Client: The target is the Na+-translocating membrane potential-generating system MpsC domain-containing protein from Bacillales.

Target sequence: MTEEAEKQPRSVQSFFANDRTLVVFREGILVTIEKELIRTGFEEHLKITKRHLEKKLLHAAGFEEILKRGVEDIFVDWDFQRDKSYIIFTLKP

Starting minibinder: MKKYSESDYRRLSKAFAKLEERFLALSGNDEVFRRAFRSLEDYALRYFLENNDDDDEFSDEEVDAIVHALLQMFQILIDVLRLMSQ

In silico complex, binder last:
Amino acid sequence: MTEEAEKQPRSVQSFFANDRTLVVFREGILVTIEKELIRTGFEEHLKITKRHLEKKLLHAAGFEEILKRGVEDIFVDWDFQRDKSYIIFTLKP
Amino acid sequence: MKKYSESDYRRLSKAFAKLEERFLALSGNDEVFRRAFRSLEDYALRYFLENNDDDDEFSDEEVDAIVHALLQMFQILIDVLRLMSQ
Repeated sequence: MTEEAEKQPRSVQSFFANDRTLVVFREGILVTIEKELIRTGFEEHLKITKRHLEKKLLHAAGFEEILKRGVEDIFVDWDFQRDKSYIIFTLKP
Repeated sequence: MKKYSESDYRRLSKAFAKLEERFLALSGNDEVFRRAFRSLEDYALRYFLENNDDDDEFSDEEVDAIVHALLQMFQILIDVLRLMSQ
């Protein structure tokens, strides 16, 4: 595992926006190769790939057990220019 | 086709085990967290191995990208666990 991978993300913050919504905010999420892909014009491909992969991993991680609630949906989005991301968990009633 | 080498399996599994060991220590060996790690690792191994359409082994860059994705998931797990503990 590279040093770069071990340093990231720079920060993670989680909070409930309401009784059905868990927000996870991330900063410092891009490694060097990803920054290069964005710089060289592959930003859209990277976003599609990361969204697909991370959504699958988040579902597989079993957050329902930690939250003690069902998870109805997970949405992931990025602001690559600011090296930021947020995740929205929509919880079951 | 969805074929993968034994070498790729060993490389990914070893890297994931190191990450798991590190993050389990940080979590205080919480059993709920252990199960989440196990589930995530199992899925990640299957996902990456099955989505490698190339007959060649994973490059070092590909392994690093996979490990990075898993690291970010583990950090989210830790932060949410801390939130739930408050």

Consultant: All structures and effects here are computed predictions, and none has been confirmed by experiment.

Client: What does M84R do, near the end of the binder's third helix?

Consultant: It is predicted to be tolerated, but is not kept. Met84 rests against the target's Phe16 and Leu67. Arginine trades that packing for a hydrogen bond to the backbone of target Ile66 and brings its positive charge near target Lys68. The gains and costs may roughly cancel.

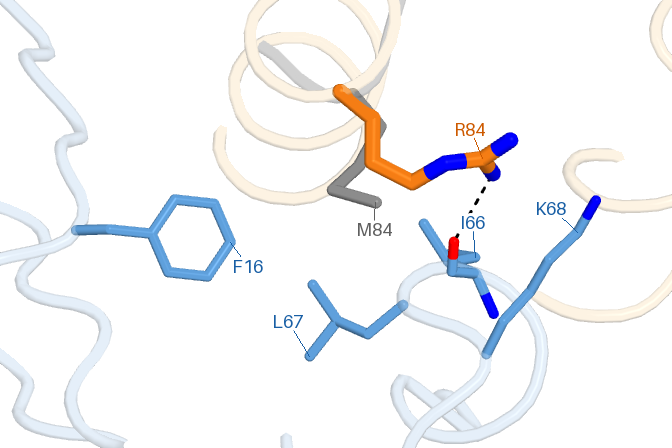
M84R beside target Phe16, Ile66, Leu67 and Lys68, with the old side chain gray, the new one orange and target residues blue. Here and below, any dashes link polar atoms that lie close in one sampled model; the discussion ignores those that don't recur across predictions.

Client: And L77K, in the same helix?

Consultant: Predicted binding is weaker. Leu77 packs against the target's Ala61 and Phe63. Lysine still reaches both, adding contact with Ile66 and a hydrogen bond to Ala61's backbone, but the binder's Val32 and Ser39 lose their target contacts. A charge in this nonpolar patch probably unsettles the neighboring helix.

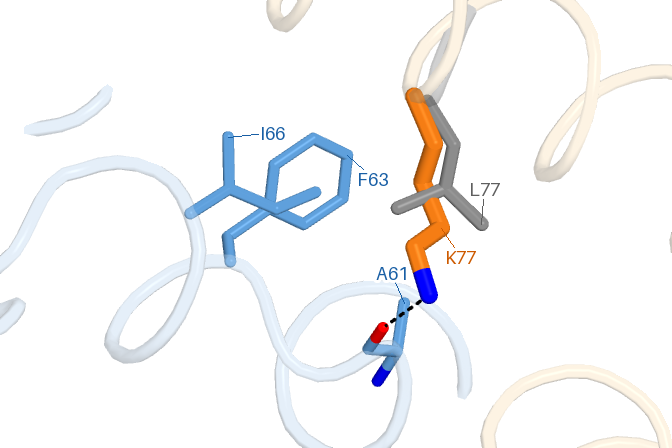
L77K with target Ala61, Phe63 and Ile66.

Client: What about L40K, in the second helix?

Consultant: This mutant ranks far worse, and no reliable bound arrangement emerges. Leu40 lies against the target's Leu57 and Ala61, which offer nothing to offset a charge, so burying lysine there is probably costly.

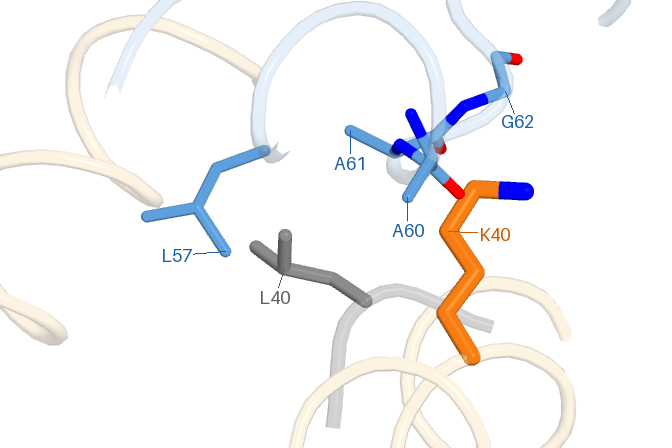
L40K laid onto the earlier design's pose, with target Leu57, Ala60, Ala61 and Gly62.

Client: Back at binder position 77, how does L77N fare?

Consultant: Predicted binding is reduced, and the binder's placement becomes uncertain. Asparagine is shorter than leucine and polar, so it likely covers the target's Ala61 and Phe63 poorly. The starting sequence remains the best design so far.

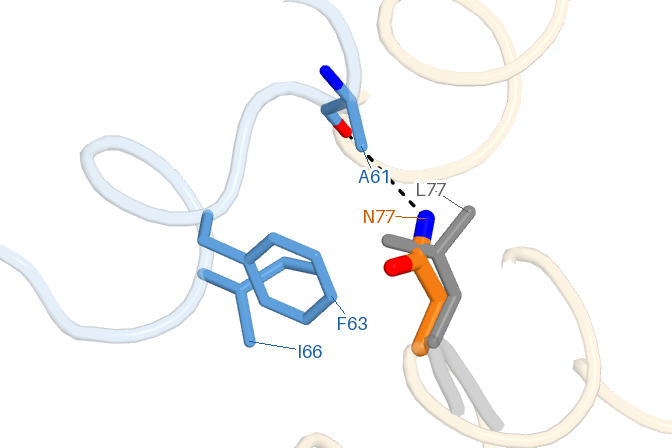
L77N with target Ala61, Phe63 and Ile66.

Client: What happens with R22N, in the first helix?

Consultant: Predicted binding is essentially unchanged, and Arg22 stays. It only grazes the target's Glu6, while asparagine makes no consistent contact. The binder's Val67 and Leu71 also lose contacts near the target's N-terminus, suggesting that this edge of the interface can shift at little cost.

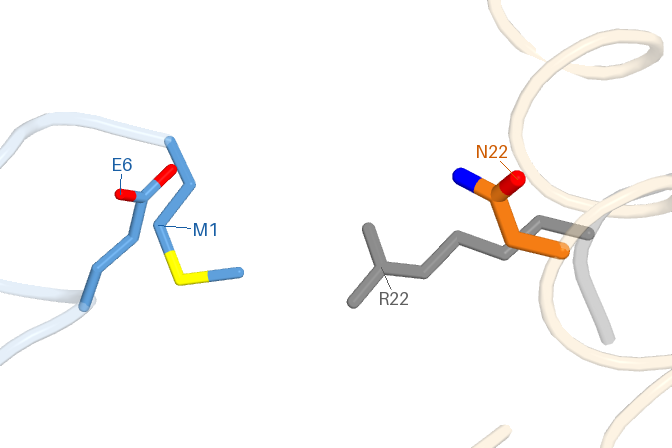
R22N with target Met1 and Glu6.

Client: Does I76L, in the third helix, make a difference?

Consultant: The mutant is predicted to bind far more weakly, with no dependable pose. Ile76 fits against Val24 and Arg26 on a target strand and Phe63 on a target helix. Leucine has the same size and similar hydrophobicity but branches farther from the backbone, so this site appears to select for shape.

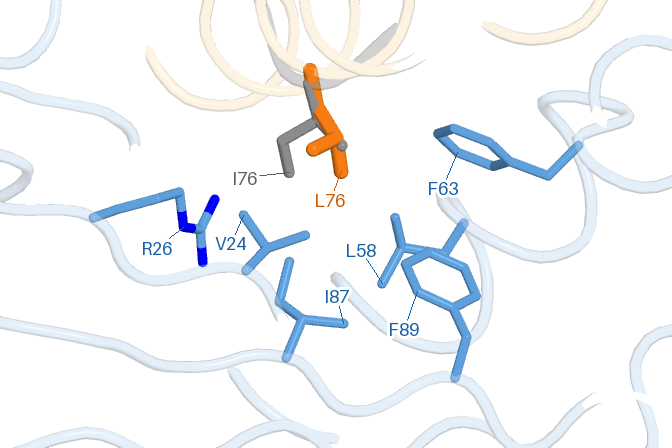
I76L among target Val24, Arg26, Leu58, Phe63, Ile87 and Phe89.

Client: And Q72W, a turn earlier?

Consultant: It is predicted to be damaging. Gln72 hydrogen-bonds to the target's Arg26 and to the backbone of Ile29. Tryptophan spreads across target Pro9, Val12, Arg26 and Ile29 but makes neither bond. The broader packing apparently cannot repay the lost polar pairing.

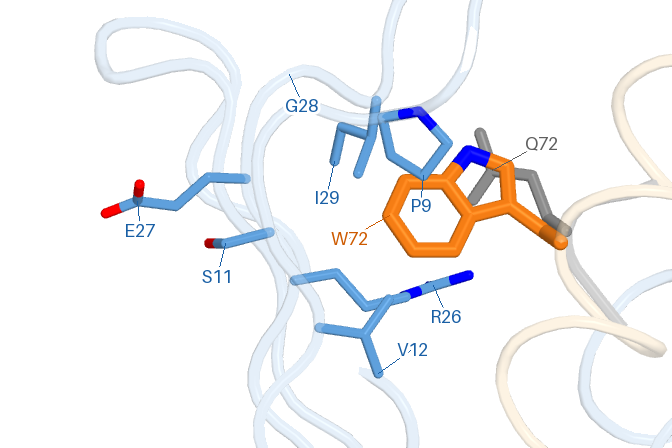
Q72W with target Pro9, Val12, Arg26, Ile29 and nearby residues.

Client: How does Y43F, in the second helix, compare?

Consultant: Predicted binding is stronger, making this the best design so far. Both rings lie against Lys56, Leu57 and Ala60 of a target helix, so the contacts alone do not explain the gain. Tyrosine's hydroxyl shows no hydrogen bond to the target, and removing it may spare the cost of shielding a polar group from water.

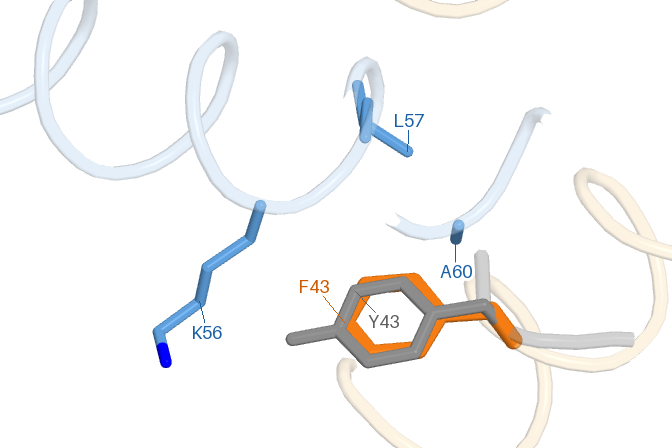
Y43F with target Lys56, Leu57 and Ala60.

Client: With Phe43 in place, what does L70I do in the third helix?

Consultant: It ranks worse. Leu70 has no persistent target contact, and isoleucine only brushes target Leu57. Elsewhere some packing is gained, but the binder's Gln72 loses its bond to target Arg26, and binder Tyr47 and Phe48 lose contacts. The effect may be indirect, through the way the binder's helices fit together.

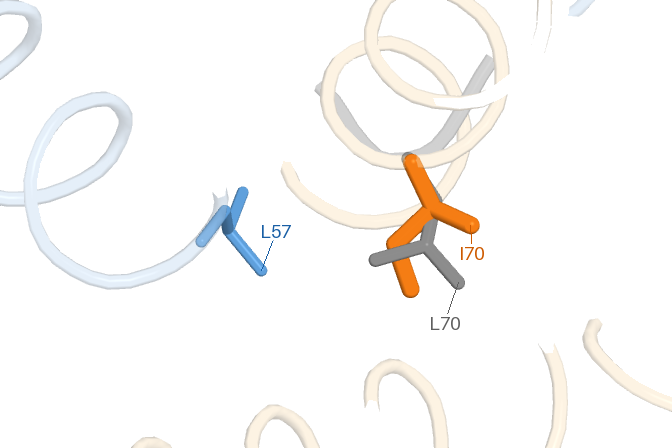
L70I with target Leu57.

Client: What about D79A, farther along that helix?

Consultant: Predicted binding is improved, and the mutation joins Y43F in the best design so far. Asp79 packs on the target's Val12 and Gln13 and hydrogen-bonds to Ser14. Alanine keeps the Val12 contact and bonds to Ser14 through its own backbone, while binder Phe33 gains contact with target Ile66. Aspartate's bonds may not repay partly burying its charge, and alanine also suits a helix better.

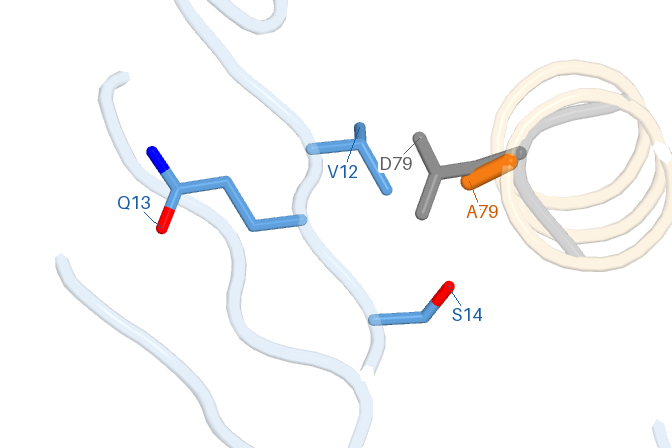
D79A with target Val12, Gln13 and Ser14.

Client: How does Q72N do on that design?

Consultant: It is predicted to bind more weakly. Asparagine keeps glutamine's amide but is one carbon shorter, and it only skims the target's Pro9, Arg26 and Ile29. As with tryptophan, the hydrogen bonds disappear, which suggests that both the amide and its reach matter.

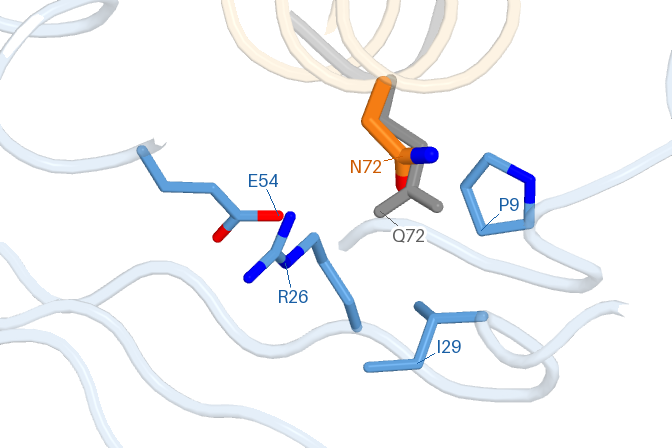
Q72N with target Pro9, Arg26, Ile29 and Glu54.

Client: And R35T, in the second helix?

Consultant: Predicted binding is reduced. Arg35 forms a salt bridge with the target's Glu65, whereas short, uncharged threonine makes no lasting contact with the target. Losing that charge pair is the likely cause.

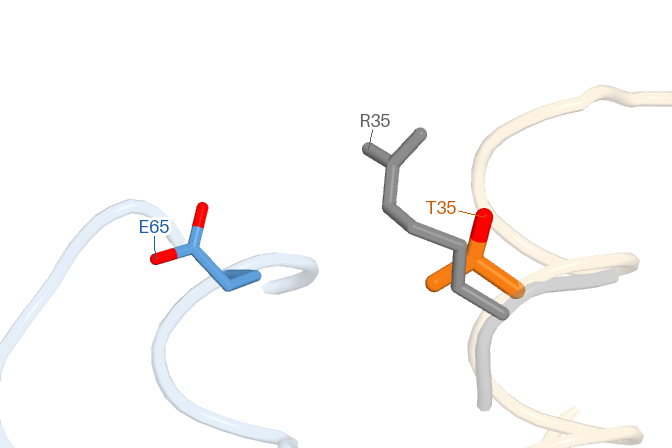
R35T with target Glu65.

Client: What does L40F do in that helix?

Consultant: It is predicted to be severely damaging. Phenylalanine keeps leucine's contacts with target Leu57 and Ala61 and adds Ala60. However, the binder's Ser39 loses its bond to Ala60's backbone, and binder Phe33 leaves target Ile66. The ring may wedge the helices apart. Taken with the lysine result, this points to a nonpolar site with limited room.

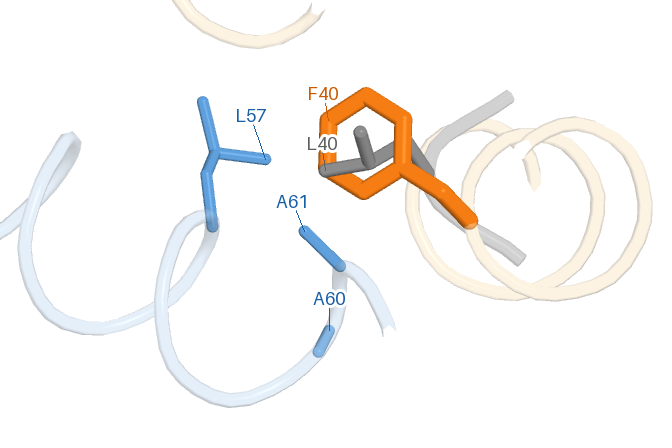
L40F with target Leu57, Ala60 and Ala61.

Client: Returning to binder position 84, what about M84L?

Consultant: It is predicted to be advantageous, and joins Y43F and D79A in the best design so far. Leucine keeps methionine's contacts with the target's Phe16 and Leu67 and adds Ile66. Since arginine is tolerated, this position seems accommodating, but a compact, less flexible hydrophobic side chain may use the patch best.

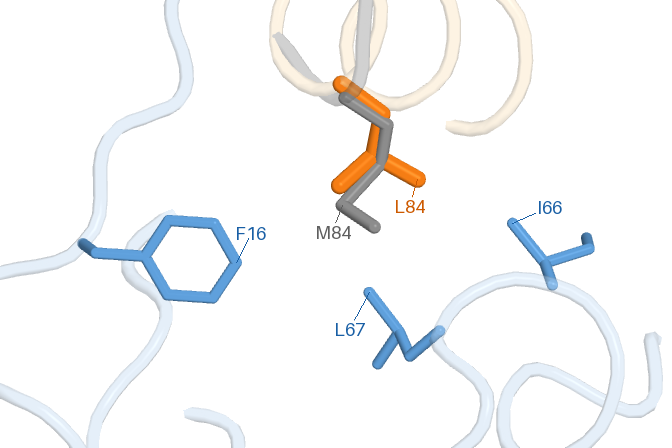
M84L with target Phe16, Ile66 and Leu67.

Client: How does V80S fare, a turn earlier?

Consultant: Predicted binding is much weaker, and the complex cannot be modelled with confidence. Val80 sits against the target's Phe63. Serine probably leaves a gap and puts a hydroxyl into hydrophobic surroundings.

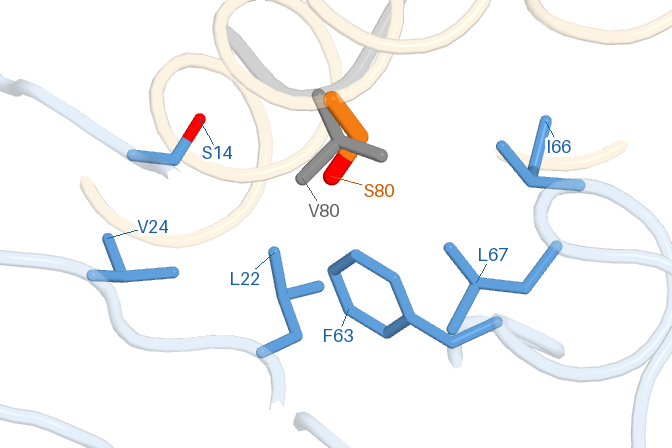
V80S among target Ser14, Leu22, Val24, Phe63, Ile66 and Leu67.

Client: And L77I, in the same helix?

Consultant: That mutant ranks far worse. Isoleucine retains leucine's contact with target Phe63 and adds Ile66, while the binder's Val32 and Phe33 lose contacts with target Glu65 and Ile66, respectively. These shifts hardly account for so large a drop. With lysine and asparagine also ranking worse, the position seems to need leucine's shape as well as its hydrophobicity.

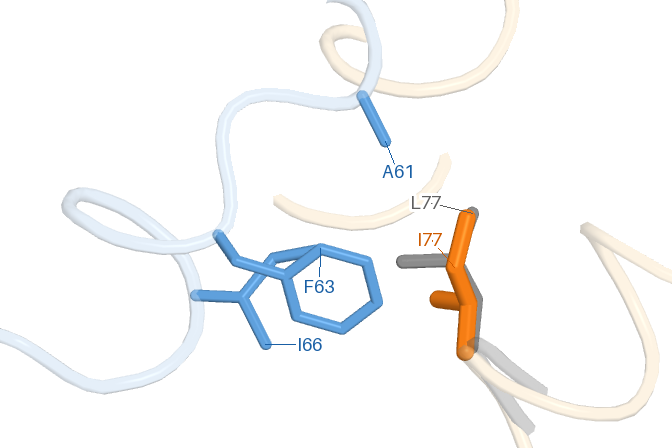
L77I with target Ala61, Phe63 and Ile66.

Client: What is the effect of M73I, also in the third helix?

Consultant: Predicted binding is weaker. Met73 extends along the target's Glu54, Leu57 and Leu58. Isoleucine keeps the leucines but misses Glu54, and binder Val32 and Phe33 again lose contacts. Methionine's long, flexible chain probably follows this surface better than a short, branched one.

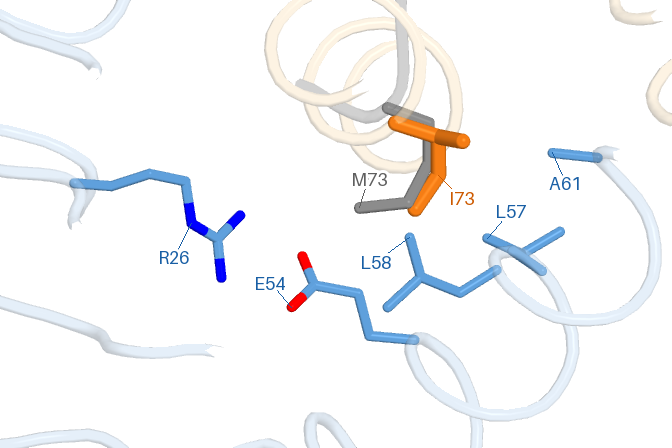
M73I with target Arg26, Glu54, Leu57, Leu58 and Ala61.

Client: What about H68N, earlier in that helix?

Consultant: It is predicted to be tolerated, with no clear gain, so His68 stays. Both side chains pack against the target's Ala5 and Val31. Asparagine adds a hydrogen bond to Ala5's backbone, but the binder's Asp64 loses one to the backbone of target Met1, perhaps an even exchange.

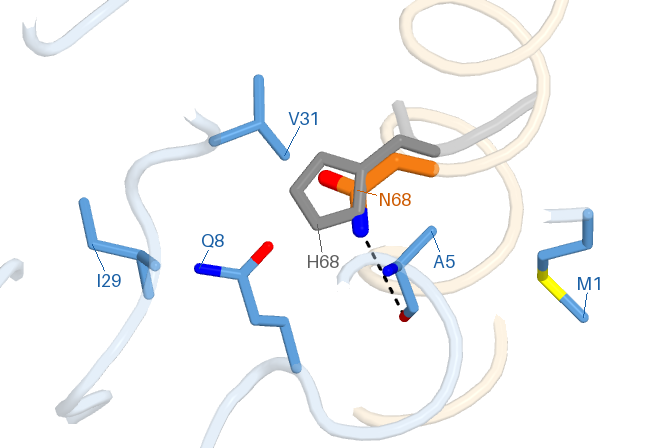
H68N with target Met1, Ala5, Gln8, Ile29 and Val31.

Client: And E61D, near the start of that helix?

Consultant: Predicted binding is about the same, and the mutation is not carried forward. Glu61 makes no regular contact with the target, and aspartate only just reaches target Ile33. Shortening a peripheral side chain while keeping its charge seems to matter little, even though binder Asp64 and Ile76 lose some contacts.

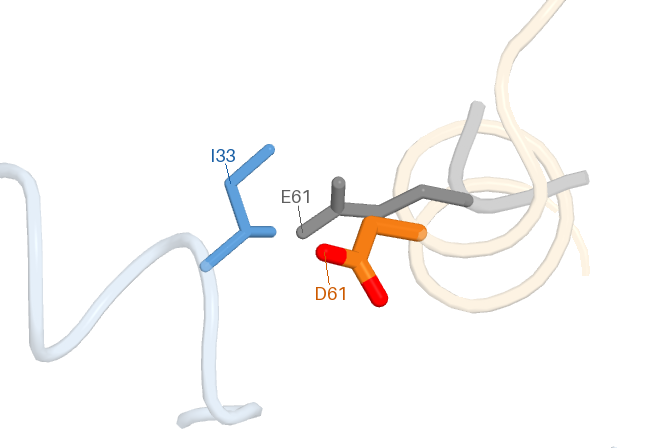
E61D with target Ile33.

Client: Which design comes out best overall?

Consultant: The one combining Y43F, D79A and M84L. It ranks far better than the start, and its interface is predicted with confidence.

Final sequence: MKKYSESDYRRLSKAFAKLEERFLALSGNDEVFRRAFRSLEDFALRYFLENNDDDDEFSDEEVDAIVHALLQMFQILIAVLRLLSQ

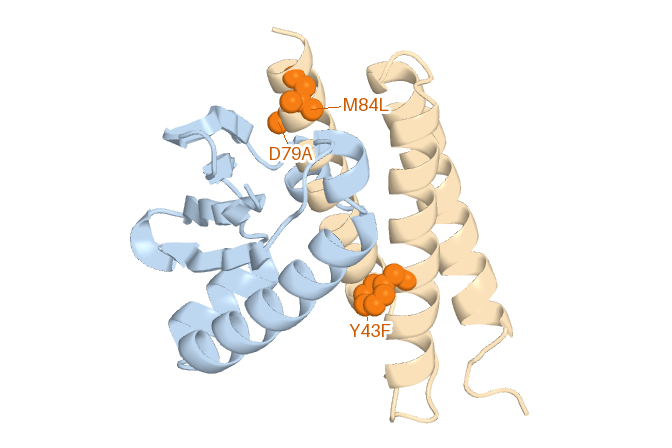
The final complex, with the target pale blue, the binder pale orange and the side chains that differ from the start as orange spheres.

Client: So what does this target want from a binder?

Consultant: The predictions favor closely fitted nonpolar side chains on the binder's second and third helices. Binder Ile76, Leu77 and Val80 gather around target Phe63, while binder Leu40 and Met73 meet target Leu57. Every substitution tried at these positions ranks worse, including the exchanges between leucine and isoleucine.

Around that core, the predictions favor binder Phe43 against the target helix carrying Lys56 and Ala60, small, uncharged Ala79 beside target Val12 and Ser14, and Leu84 against target Phe16, Ile66 and Leu67. The polar side chains worth keeping have definite partners: binder Gln72 reaches target Arg26 and the Ile29 backbone, and binder Arg35 pairs with target Glu65. Binder positions 22, 61 and 68 accept the changes tried, whereas Leu70 is best retained despite making no steady contact.

The predictions argue against charged or polar groups in the core, extra bulk at binder position 40, altered branching at 70, 73, 76 or 77, and shortening the side chains at 35 or 72. They also caution against judging a mutation by added contacts alone, since Q72W and L40F each touch more of the target yet are predicted to bind more weakly.